User: How does a nanobody grip a patch of helices and loops where greasy side chains lie among charged ones? That is the problem posed by this response regulator transcription factor from Rubrobacteraceae, possibly a single domain of it.

Target: MSRGVLSARELEILLLAARGLSNRKIGEKLHLAEATVRRHLANTYSKMDVSSRAEATRMALQEDWITVSDVTEER

Starting nanobody: EVQLQASGGGLVQAGGSLRLSCAASRSLSDLLIMGWYRQAPGKQRELVASIYRLGSTNYPDSVKGRFAISRDNAENTVYLQMNSLKPEDTAVYYCNTLDSDLREFWGQGTQVTVSS

Predicted structure:
């Protein structure tokens, strides 16, 4: 239905979250304030009609937006 | 780094069609997502189509059913087919990508003008 479309930046932040980085660590990596990361993720979850990081990760994998290899890469 | 070259814009009457091309300097298999964005004067840039590395596509409601993103992996090129164009589709269109190292790259814009 009106499920949102993820931008490249939103996908980037989602992938880092799926890898397990905290919002603070994501902000450090991308040079964003932690509050900005939190807002991006909340908007992304809303676009995906999910309510958690785990649900978002599962959906992104099911939709082939990302792969298991993308999620398991550590850095 | 990835260089993107967008082309195919032009002037077209309402109801018409255009196809935009975005040629990438690297294999599309190295890119996580390719997207088309547009920006009209005085408006924020908005995403109008995306295609993920594995082939899934997404569109906002404003263009769904009228725009189609596709790709040719042999030519390292992504296309945006725009049908049933309306004056409100008038904008500069940009392609964008996120590579596998999570680096974002933008192409130069191509102007699309839809006259009534």
């Amino acid at each position: 239905m009106s499920r949102g479309v993820l931008s490249a930046r939103e996908l980037e932040i989602l992938l880092l979250a799926a890898r397990g980085l905290s919002n603070r660590k994501i902000g450090e990596k991308l040079h964003l304030a932690e509050a900005t990361v939190r807002r991006h993720l909340a908007n992304t979850y809303s676009k995906m009609d999910v309510s958690s990081r785990a649900e978002a990760t599962r959906m992104a994998l099911q939709e082939d937006w990302i792969t298991v290899s993308d999620v398991t890469e550590e850095r | 780094e990835v260089q993107l070259q967008a082309s195919g814009g032009g002037l077209v009457q309402a109801g018409g069609s255009l196809r935009l091309s975005c040629a990438a300097s690297r294999s599309l298999s190295d890119l996580l997502i390719m997207g088309w964005y547009r920006q009209a004067p005085g408006k924020q840039r908005e995403l109008v189509a995306s295609i993920y590395r594995l082939g899934s596509t997404n569109y906002p409601d404003s263009v769904k059913g009228r725009f189609a993103i596709s790709r040719d992996n042999a030519e390292n090129t992504v296309y945006l087919q725009m049908n049933s164009l309306k004056p409100e589709d008038t904008a500069v269109y940009y392609c964008n990508t996120l590579d596998s190292d999570l680096r974002e790259f933008w192409g130069q814009g191509t102007q699309v003008t839809v006259s009534s």

Reply: It has to cover the greasy parts without stranding charges away from water. All structures and outcomes here are computed, not measured. Numbering is sequential, with no antibody scheme. Swaps are always in the nanobody, and each mutant is built on and compared with the running best, initially your starting sequence.

User: Explain what Tyr52Ala/Glu104Ile does to binding.

Reply: It is predicted to impair binding severely, leaving no reliable pose. Tyr52 in CDR2 rests against target Leu11 and Trp65, while Glu104 in CDR3 only grazes target Ala8 and Arg9. Losing the ring is the likelier cause, though neither swap is tested alone.

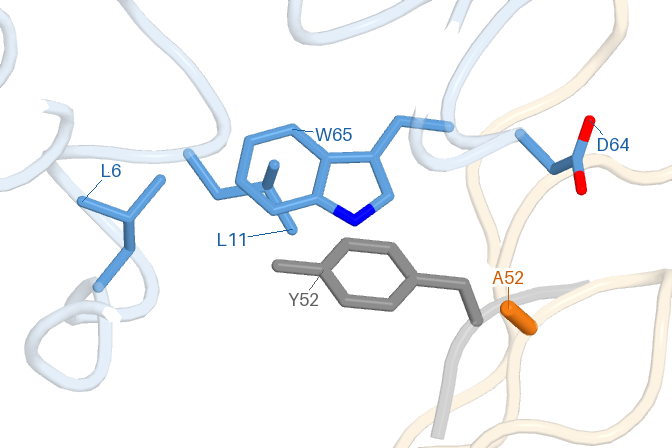
Tyr52Ala by target Leu11 and Trp65, with the old side chain gray, the new one orange and target residues blue. The close-ups each come from a single predicted structure, whose polar contacts are dashed; the text goes by what most predictions agree on, which may be fewer bonds.

User: Might Tyr52Phe/Ser56Ala be expected to bind more poorly?

Reply: No, predicted binding is similar, so the running best stands. Phenylalanine keeps the contacts with target Leu11 and Trp65, suggesting that the tyrosine hydroxyl is dispensable. Ala56 gives up serine's hydrogen bond to the target's Glu63 backbone with no evident net cost.

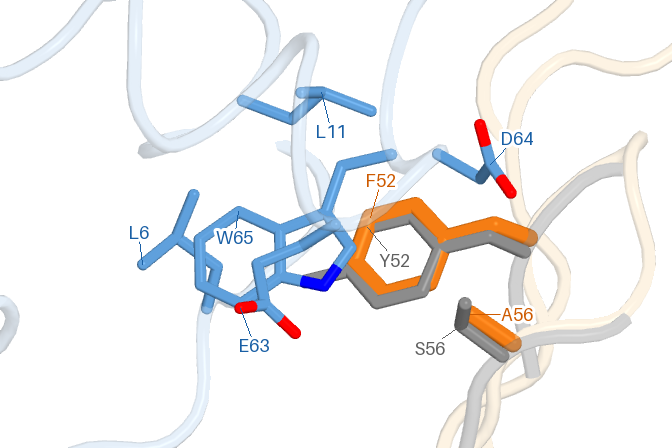
Tyr52Phe/Ser56Ala near target Leu11, Glu63 and Trp65.

User: With Leu32Thr/Leu54Phe, is binding tightened or loosened?

Reply: Greatly loosened, by the look of the prediction, which finds no convincing pose. Leu32 in CDR1 only skims the target, whereas Leu54 lies against target Asp64 and Thr67. A rigid ring may fit that polar loop badly, but the threonine could also be responsible.

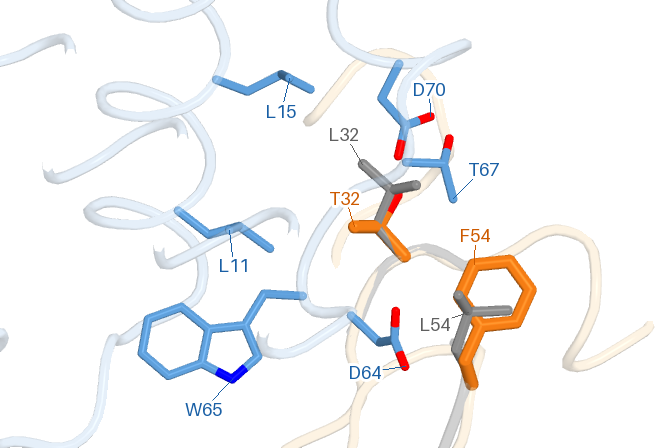
Leu32Thr/Leu54Phe laid onto the earlier pose, near target Leu15, Asp64 and Thr67.

User: What would you expect Leu98Phe/Leu102Gly to do to binding strength?

Reply: Probably weaken it sharply, with no dependable complex predicted. Both CDR3 leucines lean on target Glu12, and Leu102 also reaches target Leu16. Phenylalanine may crowd that helix, while glycine removes a greasy side chain and makes the loop floppier.

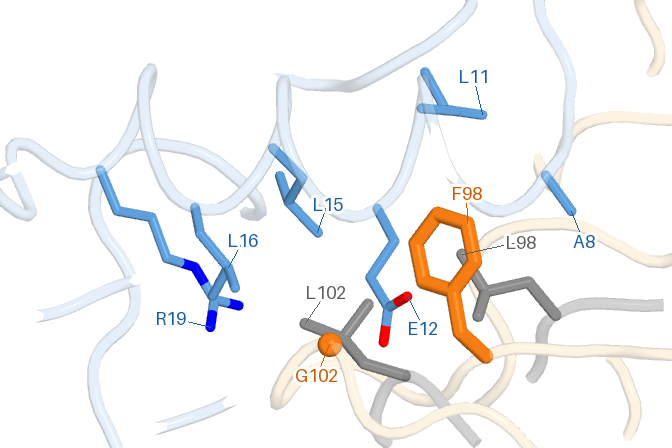
Leu98Phe/Leu102Gly beside target Glu12 and Leu16.

User: Before I order Tyr52Arg/Leu102Val, does it hurt binding?

Reply: Yes, predicted binding suffers badly, and the pose is uncertain. Arginine would bring a charge to the target's hydrophobic Leu11 and Trp65, and valine may be too short to reach target Leu16.

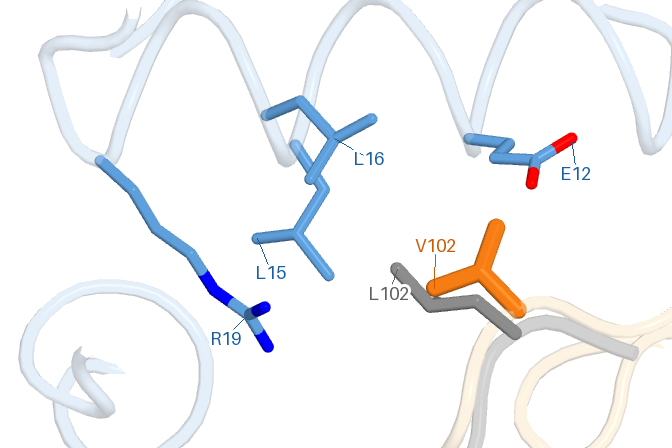
Leu102Val laid onto the earlier pose, by target Glu12 and Leu16.

User: Explain the effect of Ile33Arg/Tyr52Asp.

Reply: It impairs predicted binding heavily, and no trustworthy pose emerges. Ile33 in CDR1 covers target Ala8 and, together with Tyr52, target Leu11. Burying charges there would presumably cost them their water without supplying a partner on the target.

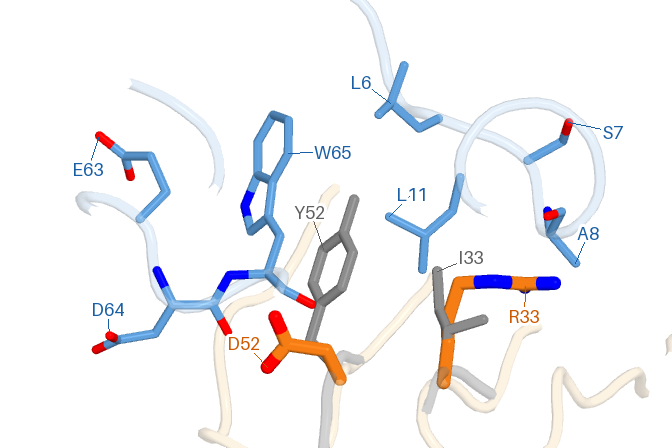
Ile33Arg/Tyr52Asp laid onto the earlier pose, near target Ala8, Leu11 and Trp65.

User: Might Tyr52Phe/Asn58Gln bind more poorly?

Reply: No, it is expected to bind better and becomes the running best. Phe52 holds the ring's contacts. Gln58 in CDR2 keeps asparagine's contact with target Val5 and, being one carbon longer, adds a hydrogen bond to the target's Leu6 backbone. Since the earlier Tyr52Phe mutant is neutral, that bond is the likelier source of the gain.

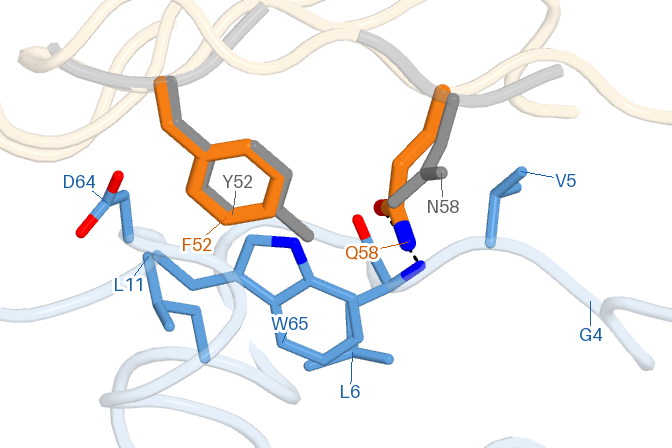
Tyr52Phe/Asn58Gln with target Val5, Leu6, Leu11 and Trp65.

User: Does Leu54Gln/Ser56Pro tighten or loosen binding?

Reply: The prediction has it tightened, and both swaps join the running best. Gln54 still meets target Asp64 and Thr67, now with a polar tip that may suit them. Pro56 trades the hydrogen bond to target Glu63 for contact with target Asp64 and Trp65, and may stiffen CDR2. Their contributions cannot be separated.

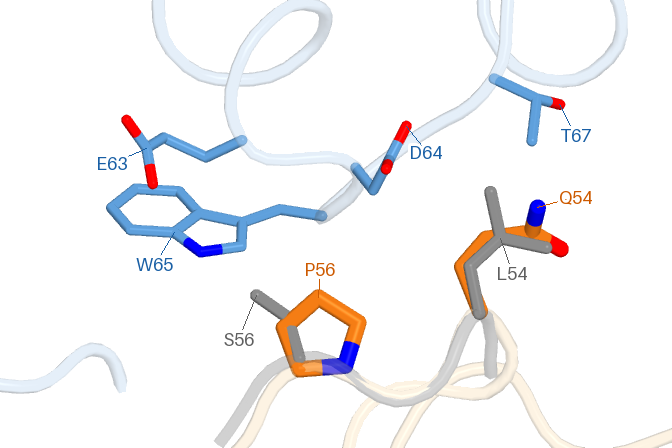
Leu54Gln/Ser56Pro along target Glu63, Asp64, Trp65 and Thr67.

User: What would you expect from Phe52Met/Tyr59Arg?

Reply: Probably far weaker binding, as the modelled complex is unreliable. Methionine is greasy but lacks a flat face to lay against target Leu11 and Trp65. Tyr59 only brushes target Val5, though a charge there may add to the loss.

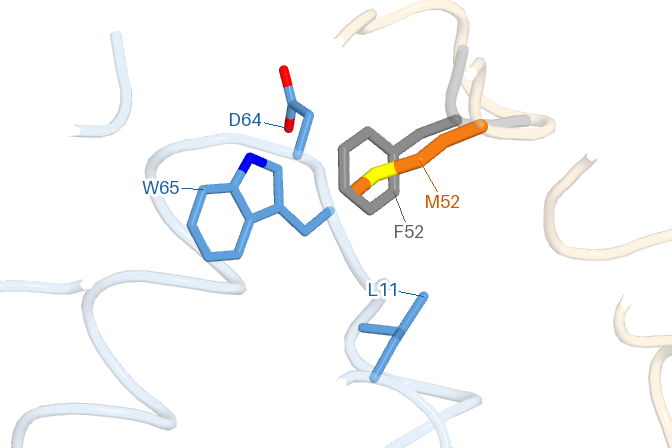
Phe52Met by target Leu11 and Trp65.

User: Before Gln58Val/Asp101Arg goes on the order sheet, does it hurt?

Reply: Yes, predicted binding drops steeply. Val58 still touches target Val5, but its side chain cannot hydrogen bond to the target's Leu6 backbone. In CDR3, Asp101 forms a salt bridge with target Arg75, whereas Arg101 finds no lasting contact, plausibly through repulsion.

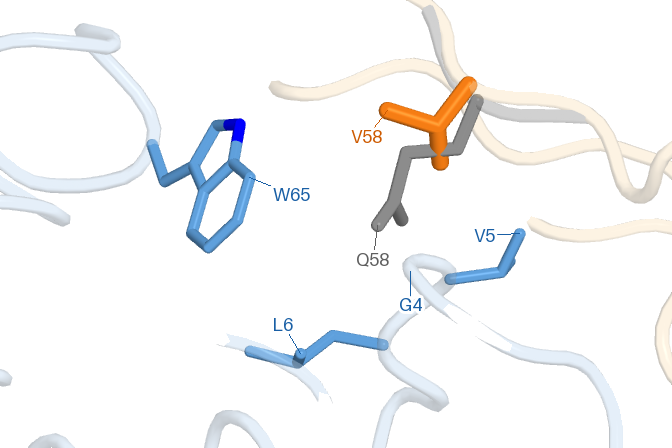
Gln58Val near target Val5 and Leu6.

User: Explain what Leu98Ile/Leu102Ile does.

Reply: It is predicted to impair binding greatly. In the running best, Leu98 contacts target Leu11 and Glu12, and Leu102 target Leu15 and Leu16. The isoleucines keep these neighbours and add others, although nanobody Ile33 loses target Ala8. The contacts hardly explain so large a drop; branching nearer the backbone may strain the loop.

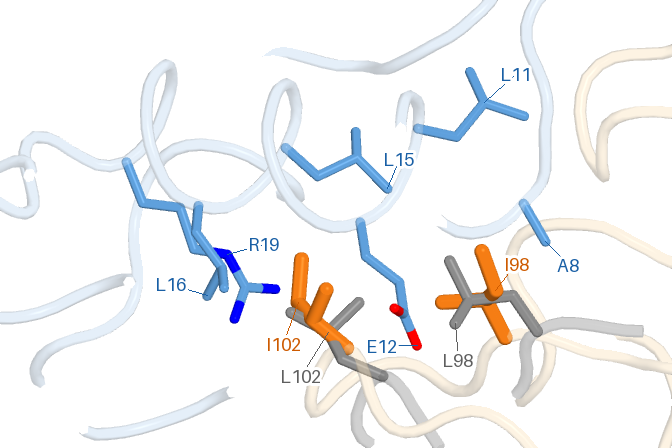
Leu98Ile/Leu102Ile along target Leu11, Glu12, Leu15 and Leu16.

User: Might Pro56Phe/Leu102Lys be expected to bind more poorly?

Reply: Yes, much poorer binding is expected, with no settled pose. Phenylalanine is far bulkier than the proline beside target Asp64 and Trp65. Lysine brings a charge to the target's greasy Leu15 and Leu16, close to its positive Arg19. Either could be disruptive.

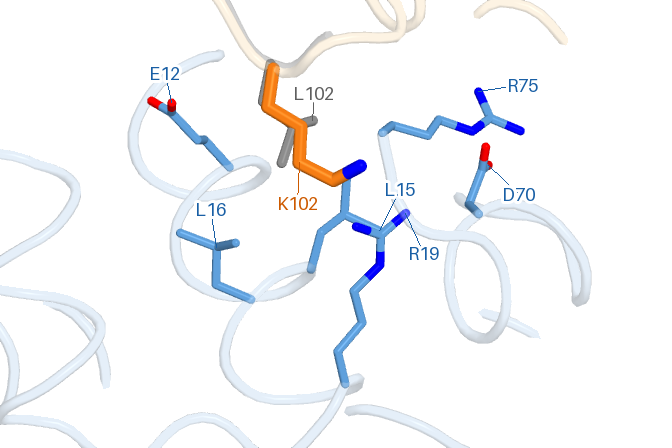
Leu102Lys near target Leu15, Leu16 and Arg19.

User: With Phe52Leu/Ser100Ala, is binding tightened or loosened?

Reply: Much loosened, going by the prediction. Leu52 still reaches target Leu11 and Trp65, and Ala100 gains a glancing contact with target Arg75, but the nanobody's framework Tyr37 loses target Ser7. Alongside the methionine mutant, this suggests that greasiness without a ring is insufficient at 52.

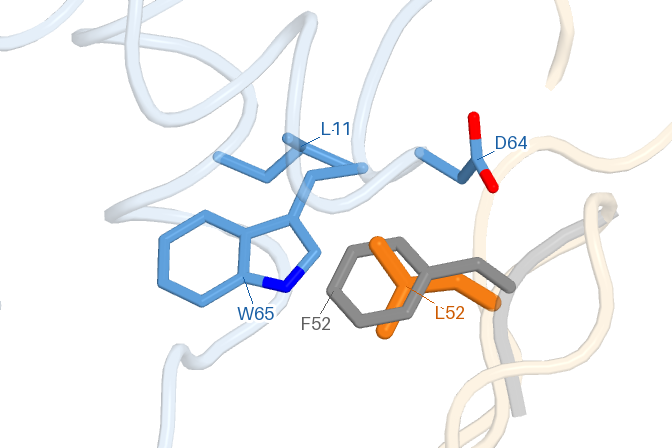
Phe52Leu against target Leu11 and Trp65.

User: What would you expect Leu32Tyr/Glu104Phe to do?

Reply: Probably weaken binding a great deal, by the modelling. Both rings engage more than the residues they replace: Tyr32 meets target Leu15 and Asp70 and hydrogen bonds to target Arg19, while Phe104 covers target Ala8, Arg9 and Glu12. Yet nanobody Tyr37 again leaves target Ser7. Extra bulk may shift the binder, but the contacts offer no clear explanation.

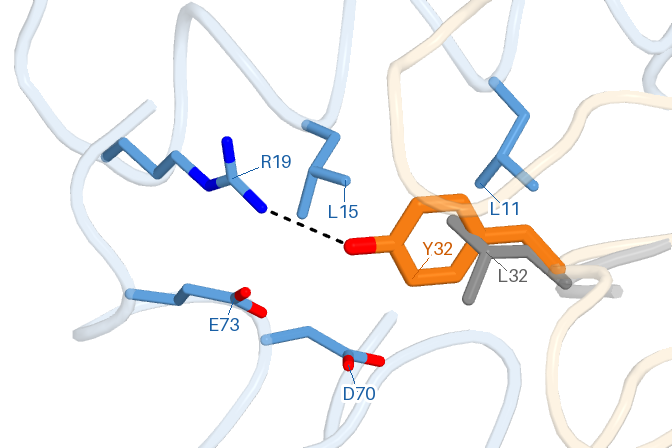
Leu32Tyr by target Leu15, Arg19 and Asp70.

User: Before I order Arg53Ser/Leu98Pro, is it harmful to binding?

Reply: Yes, predicted binding suffers severely, and no credible pose remains. Serine cannot replace the salt bridge from Arg53 in CDR2 to target Asp70. Proline shortens the side chain facing target Leu11 and Glu12 and may distort CDR3.

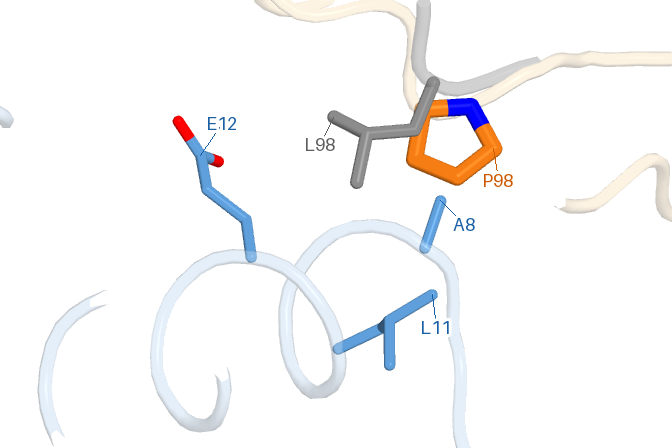
Leu98Pro laid onto the earlier pose, near target Leu11 and Glu12.

User: Explain how Ile33Asn/Leu98Thr affects binding.

Reply: It impairs predicted binding drastically, leaving the pose in doubt. Ile33 and Leu98 both shield target Leu11, and polar replacements would presumably cover that hydrocarbon surface poorly.

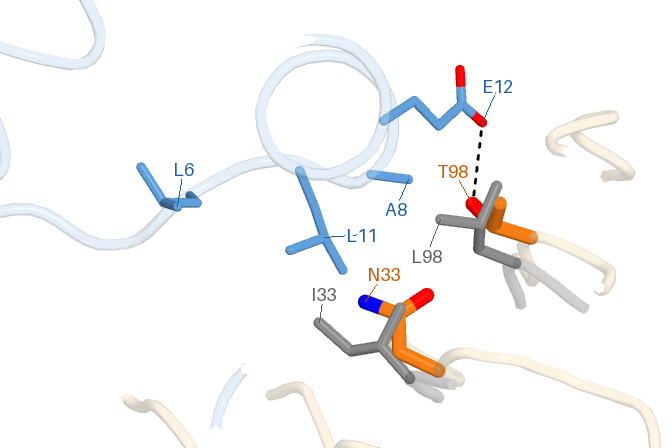
Ile33Asn/Leu98Thr around target Ala8, Leu11 and Glu12.

User: Might Met34Val/Tyr59Ile bind more poorly?

Reply: No, predicted binding improves, making this the running best. Position 34 in CDR1 has no persistent target contact either way, and Ile59 only grazes target Val5, as tyrosine does. Nanobody Pro60 now meets Val5, but it also does so in some poorer mutants. The contacts leave this gain unexplained.

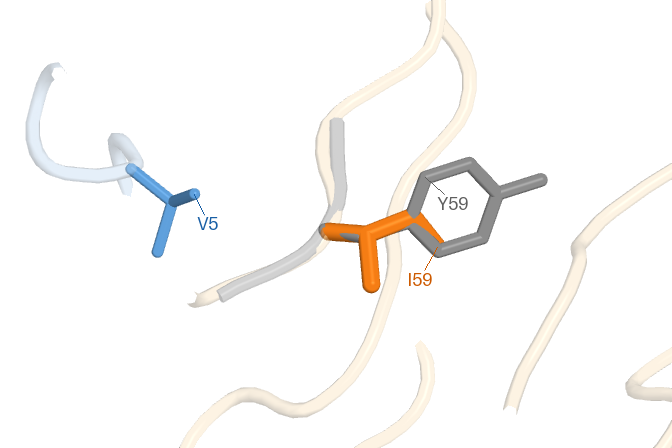
Tyr59Ile near target Val5.

User: Does Leu98Gly/Leu102Thr tighten or loosen binding?

Reply: It loosens it greatly in the prediction. Gly98 gives up target Leu11 and Glu12 and merely skims target Ala8, while Thr102 lets go of target Leu15 and Leu16. Nanobody Tyr37 also loses target Ser7 and its hydrogen bond to the target's Ala8 backbone, suggesting that the leucines help seat the wider interface.

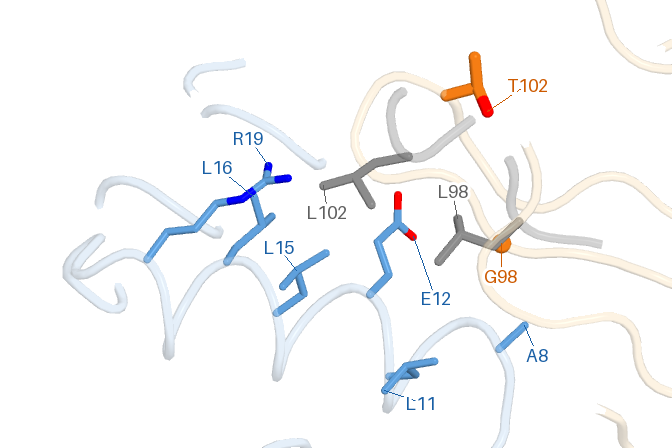
Leu98Gly/Leu102Thr facing target Ala8, Leu11, Leu15 and Leu16.

User: Which design comes out best, and what does this target want?

Reply: The best carries Met34Val/Tyr52Phe/Leu54Gln/Ser56Pro/Asn58Gln/Tyr59Ile. It is predicted to bind far better than the start, with a confidently modelled interface.

Final nanobody: EVQLQASGGGLVQAGGSLRLSCAASRSLSDLLIVGWYRQAPGKQRELVASIFRQGPTQIPDSVKGRFAISRDNAENTVYLQMNSLKPEDTAVYYCNTLDSDLREFWGQGTQVTVSS

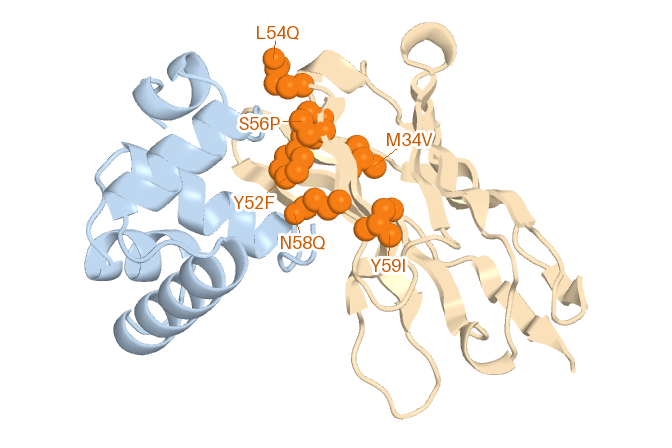
The whole final complex, with the target pale blue, the nanobody pale orange and side chains that differ from the start as orange spheres.

The predictions favor a hydrophobic centre: an aromatic ring at nanobody position 52 against target Leu11 and Trp65, Ile33 over target Ala8 and Leu11, and leucines at 98 and 102 along the target helix from Leu11 to Leu16. Framework Tyr37 stays against target Ser7 and Ala8, and Leu47 against target Val5.

Around that centre, they favor matched polar groups: Gln58 reaching the target's Leu6 backbone, Arg53 pairing with target Asp70, and Gln54 with compact Pro56 at the target's Asp64 loop. Asp101 stays near target Arg75, though it ends up close to the like-charged target Glu73, as does nanobody Glu104 to target Glu12. Val34 and Ile59 are favored together, for unclear reasons.

The predictions argue against putting charged, polar or tiny side chains in the centre, replacing the CDR3 leucines even with isoleucines, or adding rings at 32 and 104 just to gain contacts. Because the swaps come in pairs, each single-position preference remains an inference.